Mutating an antibody Fv against a bacterial peptidase-domain protein

The most distinctive residue at this site is a target arginine, which the starting antibody meets with two aspartates, a phenylalanine, a proline and backbone hydrogen bonds. The target is a bacterial Peptidase S24/S26A/S26B/S26C domain-containing protein. All structures and binding outcomes here are computed, not measured.

Target: MNKFERLKSELAQNGTGKMKAFGSSMLPILKSGSTLTFVRAEGYQIGDIVFCKVKGRYIDAHKVIKMDAHKGYLIANNHGHENGWTRIVYGKVVLGEYQHQVIYRSEVTGAK

Starting Fv: VH: QVQLVQSGAEVKKPGASVKVSCKASGYTFTAYFIHWVRQAPGQGLEWMGYIIPLISKTKYHQNFKDRVTMTRDTSISTAYMELSRLRSDDTAVYYCARDYPRENADVGIDYWGQGTTVTVSS VL: DIVMSQSPSSLSASVGDRVTITCKSSQSLYFSFNKRNYLAWYQQKPGKSPKLLIYWASNRESGVPDRFSGSGSGTDFTLTISSLQPEDFATYYCQQLYSDYTFGQGTKLEIK

Structure prediction before any mutation:
């Protein structure tokens, strides 16, 4: 089971999960090699960093930049590249840690 | 109004344990970290650790990690700190406190409980 | 462990004086990802809980008088009270929030 399928399962079963994320697409908000803690929520907001699926591909931690009642959430990295619209969001990042330092935390950690 | 109301004073003997409660009101309990900080008589502030109530995740200062347990009950918006194998130098006022993040970063601790005096004497 | 050292341990001053208190950390508190120094200052009066004054080294908390200011970066930080008032006699603490949230040992400010 790959790491995305494991995180999806953890979020579905437990409402929370962890995954190490790599890449530069969310700099300077998230650093490659950070351990991210996710929670499942009933809904998401602009600015949330989400684990989702867009056009059949997993996106481990990208930003919600728009919302629409029909199309769901518009997902983009921190450098302006849009992944597209999706209704498939598994969770949002509430804590990011790099070398045991908190580098990111949600201003509201509750799911609802 | 944000409030953190702690349990009453305790007198303990060396070797015992103490469990201090901290009931939160006036905000969403799971939205912020709860820190525990103590202060011995005439001494400075000593950070003991925190709990993330939403996910029940803790971080303890190295000096306490073998003796402290921080828990919570989200149904009654209450955090707990238990310190075991008490010594006379554990005599202190114990505070719970809520943190205050801004712009997705730590800022400081802006709401404190009233403190709980724990006296450890033979 | 990040060690926080305050100077002086105590001082006496008169109403109207300019007072400076220093805080040194054993490691840099500057986090390059968000360009913030993770250093806070607190005031504590006898029998009371601490009160947050300054965060991110130089940001004044809401409701804190203009006479309080913070400065410094990296490992060296200063709290300044520009014109001391009777209500300012208290103990002052710095705190690092970079990792394990440790406090300095405190500076007791007494009326002369």

Numbering is sequential along each chain. HC and LC mark the antibody's heavy and light chains, and unprefixed residues belong to the target. The arginine is R105, and its salt-bridge partners are HC D99 and HC D106. Each candidate is built on, and compared with, the parent sequence, meaning the best design so far.

1. HC F33Y + HC N104H + LC F33I is predicted to reduce affinity. In the parent sequence, HC F33 lies against R105, LC F33 against L27 and K31, and HC N104 hydrogen-bonds to the R105 backbone. The candidate cannot be placed reliably on the target, and no single mutation can be blamed.

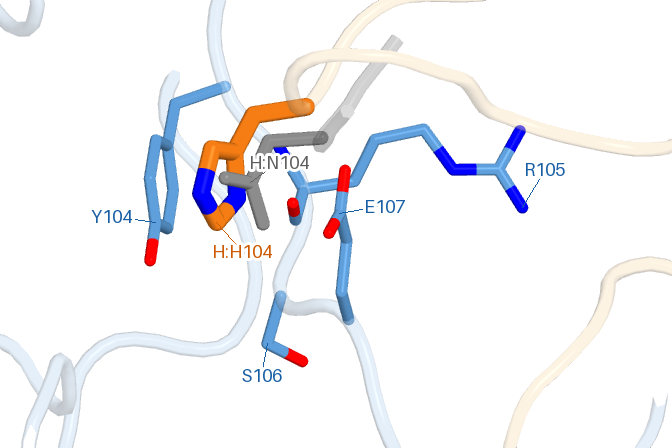
HC N104H, with the old side chain gray, the new one orange and target Y104 through E107 blue. Dashes in these pictures mark polar contacts in a single prediction; the text goes by what most predictions agree on, which may be fewer bonds.

2. For HC A31N + HC I55G + HC N104K, the predicted effect on binding is strongly unfavorable. HC A31 and HC I55 only graze the target, whereas HC N104, in CDR-H3, sits against Y104, R105 and E107. A long, positive lysine may fit poorly beside R105, though with three mutations and no dependable complex, that is a guess.

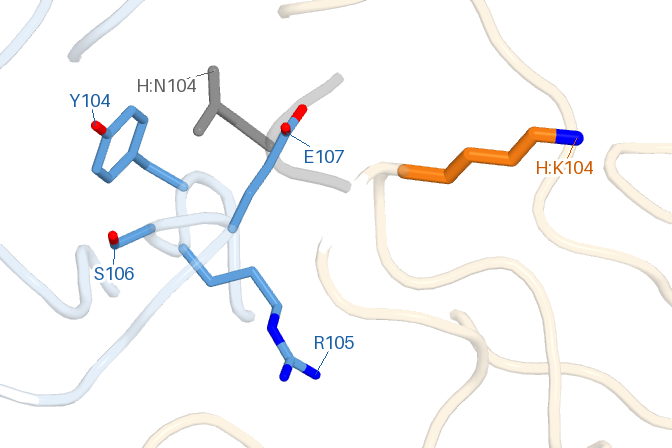
HC N104K laid onto the parent sequence's pose, beside target Y104 through E107.

3. The HC K57N variant is modelled to bind less tightly than the parent sequence. This CDR-H2 lysine sits near the target's K18, so removing its charge might have relieved repulsion. The binding geometry instead becomes uncertain, and the contacts don't explain the loss.

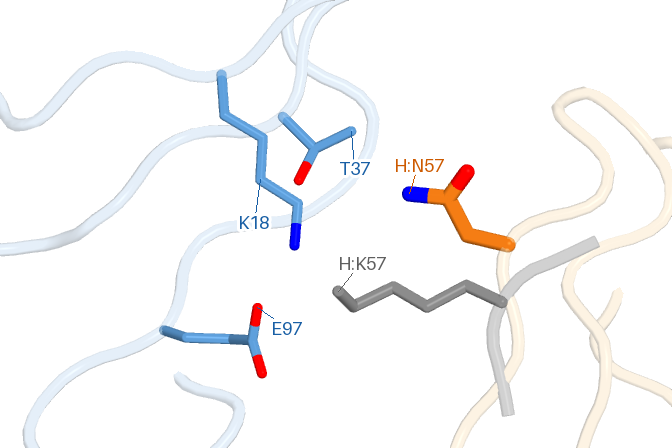
HC K57N with target K18, T37 and E97.

4. Looking at HC F33R + HC I55H + LC F33Y, the computed verdict is strongly unfavorable. Arginine replaces the ring lying against R105, plausibly bringing two positive charges together, while LC Y33 adds a hydroxyl near L27 and K31. No trustworthy arrangement emerges, and the three effects can't be separated.

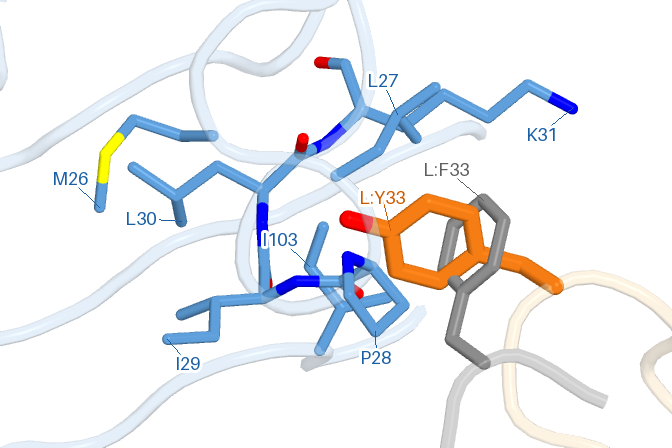
LC F33Y with target M26 through K31 and I103.

5. Given HC P101E, predicted binding drops. This CDR-H3 proline rests against R105, where an acid might seem attractive, but the candidate has no well-defined binding mode. Proline's packing and its restraint on the loop may matter more than an added charge.

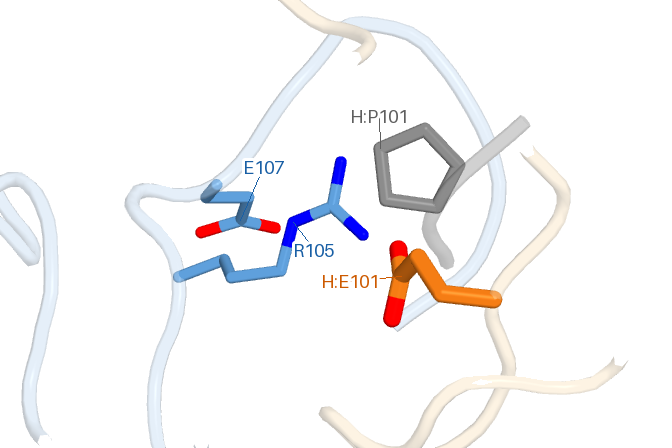
HC P101E with target R105 and E107.

6. HC N104P is classed by the prediction as sharply affinity-reducing. The asparagine pairs backbone to backbone with R105. Proline lacks an amide hydrogen and restricts backbone angles, so it probably disrupts that pairing, although the new complex is too uncertain to show it.

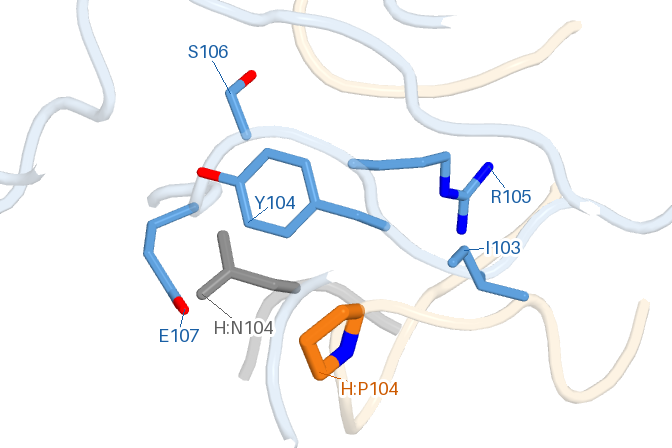
HC N104P with target I103 through E107.

7. For HC A31S, the computed effect on binding is about nil. The CDR-H1 alanine brushes E107 through G110. Serine settles against V108, and HC L54 picks up V94, but these additions apparently count for little. The mutation is not kept.

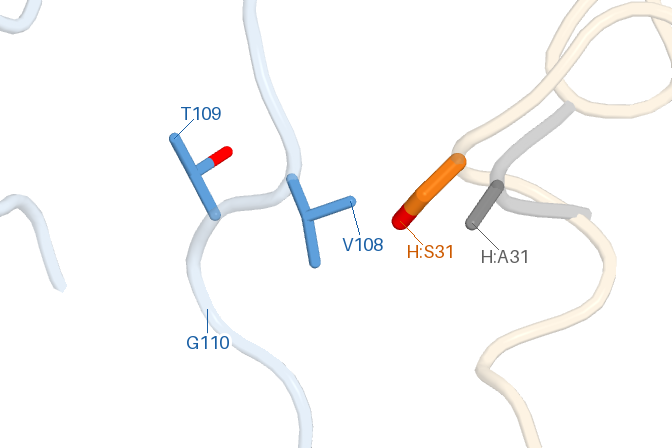
HC A31S with target V108, T109 and G110.

8. The HC P101D variant is expected to bind far less tightly than the parent sequence. As with glutamate, replacing the proline beside R105 leaves no credible placement. Both acids may loosen the loop or be repelled by nearby E107.

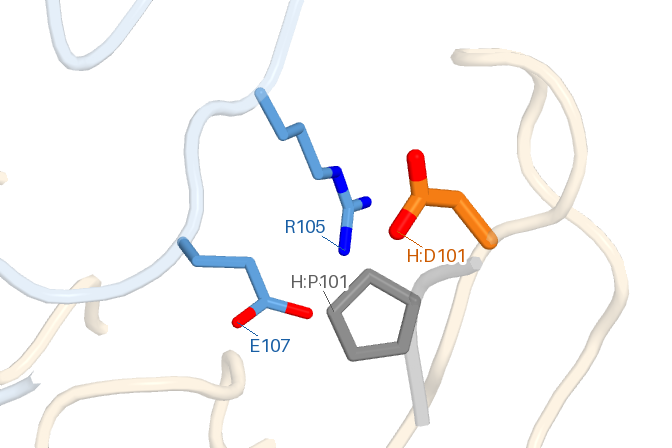
HC P101D with target R105 and E107.

9. Looking at HC I55H + HC D106Q + LC F33R, the predicted verdict is strongly unfavorable. Glutamine cannot keep the salt bridge to R105, and arginine puts a positive charge where a ring lay against L27 and K31. Either could hurt, as could the histidine, but there is no reliable structure to judge from.

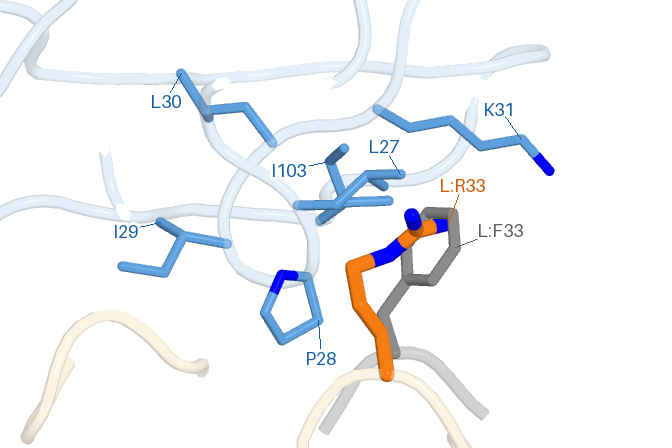
LC F33R with target L27 through K31 and I103.

10. Given LC F33Q, modelled binding drops. This isolates the CDR-L1 phenylalanine that covers L27 and K31, and without it the antibody's position becomes uncertain. A polar amide is probably a poor substitute for a broad hydrophobic ring on this loop.

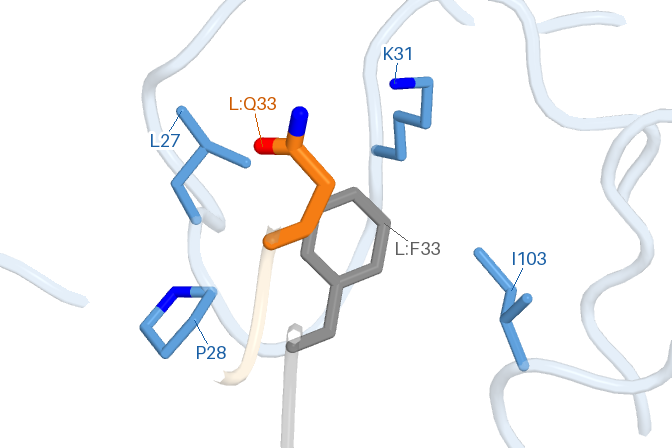
LC F33Q with target L27, P28, K31 and I103.

11. HC K57D is predicted to be roughly affinity-neutral. The like-charge pairing with K18 becomes a salt bridge. HC A31 also gains a backbone hydrogen bond with T109, HC I55 reaches T16, and HC P101 reaches E107. These contacts don't explain the lack of benefit, and the starting Fv remains the parent sequence.

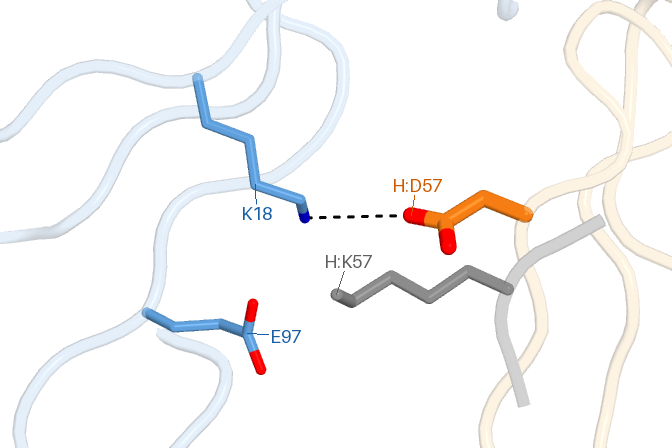
HC K57D with target K18 and E97.

12. For HC I52Y, the predicted effect on binding is favorable. The CDR-H2 isoleucine hardly reaches L95, whereas tyrosine lies against both V94 and L95. HC L54 also gains V94, and HC K57 is no longer close to K18. The larger ring probably fills space over this hydrophobic stretch of strand. This candidate becomes the parent sequence.

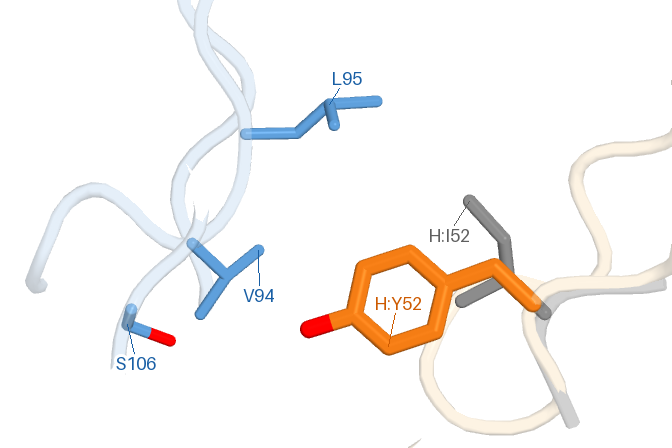
HC I52Y with target V94, L95 and S106.

13. The LC Y98H variant is modelled to bind more tightly than the parent sequence. The CDR-L3 tyrosine rests against Q101, and histidine keeps that contact while adding a hydrogen bond. Its ring nitrogens may be better placed to pair with the glutamine. The mutation is carried forward with HC I52Y.

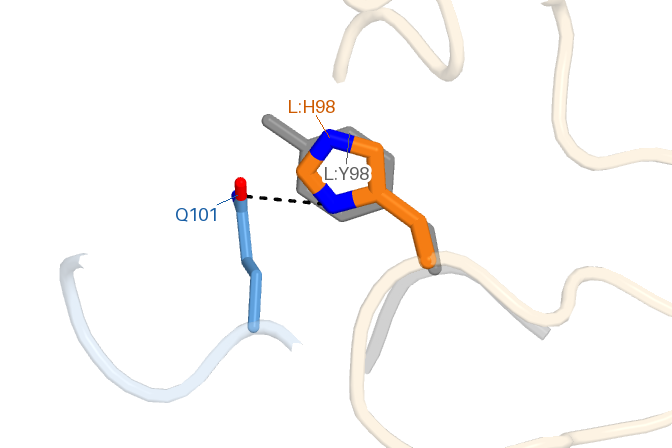
LC Y98H with target Q101.

14. Looking at HC N104D + LC F33V + LC H98R, the computed verdict is unfavorable. The antibody shifts, and HC D104 bonds to T109 in place of the R105 backbone. LC F33 had spanned L27 through K31 plus I103, but valine reaches only the target's K31 and Y98. LC R98 trades Q101 for the Q99 backbone. New contacts at E107 and V108 apparently don't compensate for these changes and for lost CDR-H2 packing at V39 and V94. None of the three mutations is kept.

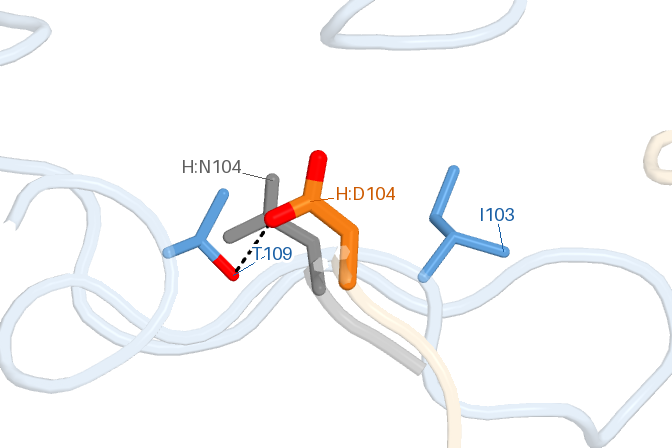
HC N104D with target I103 and T109, the old binder laid onto the new pose.

15. Given HC L54I + HC N104G + HC D106V, predicted binding rises. HC I54 keeps leucine's contacts with V39 and V94. HC G104 gives up packing against Y104 but retains the backbone pairing with R105 and bonds to E107, perhaps helped by glycine's flexibility. HC V106 only skims R105, so the salt bridge from this position seems dispensable here. Elsewhere, HC Y32 gains V108, HC I55 gains L95 and LC N34 gains P28, while HC K59 loses a bond to the H100 backbone and LC H98 its packing against Q101. The credit can't be divided, and all three mutations join the parent sequence.

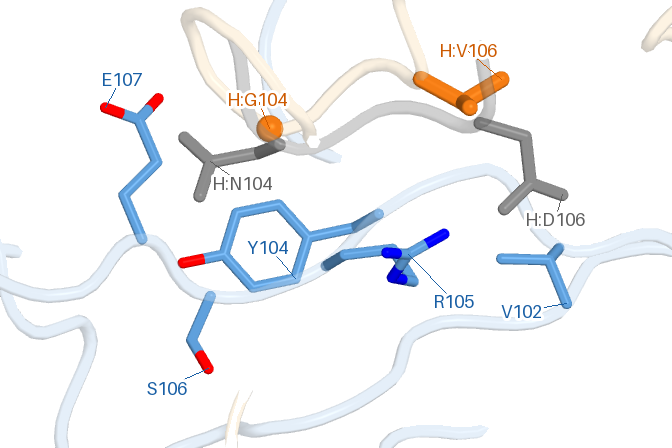
HC N104G + HC D106V with target V102 and Y104 through E107.

16. HC Y52V + HC P101Q + HC R102L is predicted to reduce affinity sharply. Valine loses tyrosine's packing against V94 and L95 and its hydrogen bond to the V94 backbone. HC Q101 exchanges proline's contacts with R105 and E107 for a bond to the S106 backbone, and HC L102 loses a glancing contact with E107. Other packing at V102, L95 and P28 goes too, and HC K57 is again near K18. Earlier single mutations make the lost tyrosine and proline likely contributors. The parent sequence stands.

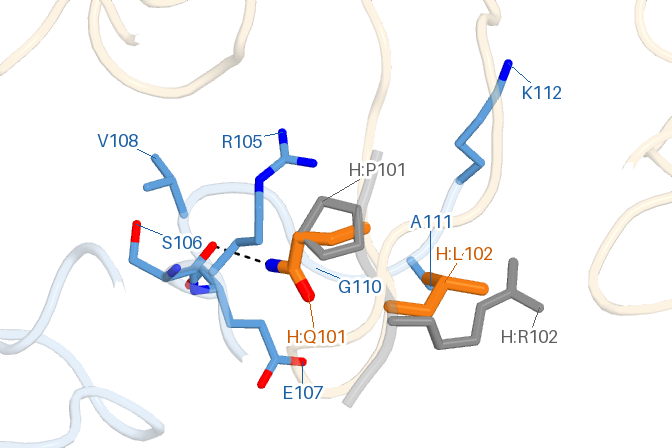
HC P101Q + HC R102L with target R105 through V108 and G110 through K112.

The best design is candidate 15, which carries HC I52Y + HC L54I + HC N104G + HC D106V + LC Y98H. It is predicted to bind far better than the starting Fv, with a confidently modelled interface.

Final Fv: VH: QVQLVQSGAEVKKPGASVKVSCKASGYTFTAYFIHWVRQAPGQGLEWMGYIYPIISKTKYHQNFKDRVTMTRDTSISTAYMELSRLRSDDTAVYYCARDYPREGAVVGIDYWGQGTTVTVSS VL: DIVMSQSPSSLSASVGDRVTITCKSSQSLYFSFNKRNYLAWYQQKPGKSPKLLIYWASNRESGVPDRFSGSGSGTDFTLTISSLQPEDFATYYCQQLHSDYTFGQGTKLEIK

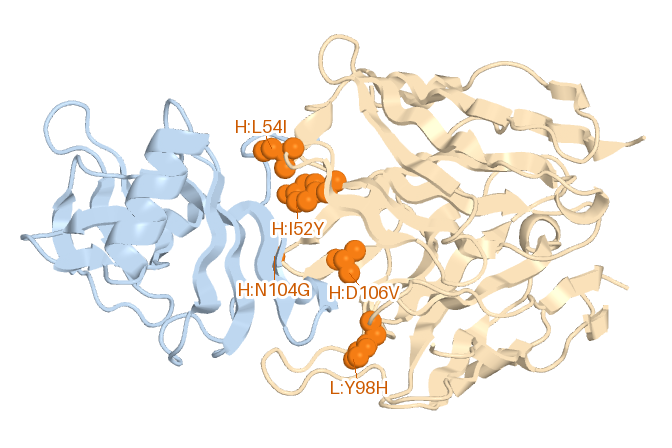
The final complex, with the target pale blue, the binder pale orange and side chains that differ from the start as orange spheres.

So what does this target want? Around R105, the predictions favor an aromatic ring at HC 33, an acid at HC 99 and proline at HC 101, although the first was only changed in combinations and the second never. HC 104 should preserve backbone pairing with R105, as asparagine and glycine do, and HC 106 need not be acidic.

Over V39, V94 and L95, they favor tyrosine at HC 52, with aliphatic side chains at HC 54 and HC 55. The loop from L27 to K31 is best served by phenylalanine at LC 33. Histidine at LC 98 helps when introduced, though its Q101 contact doesn't persist in the final model. Lysine at HC 57 ends up paired with E97, and neither replacement tried improves on it.

The predictions argue against acids at HC 101, proline at HC 104, asparagine at HC 57 and glutamine at LC 33. They also give no reason to add salt bridges at the expense of close packing and backbone hydrogen bonds.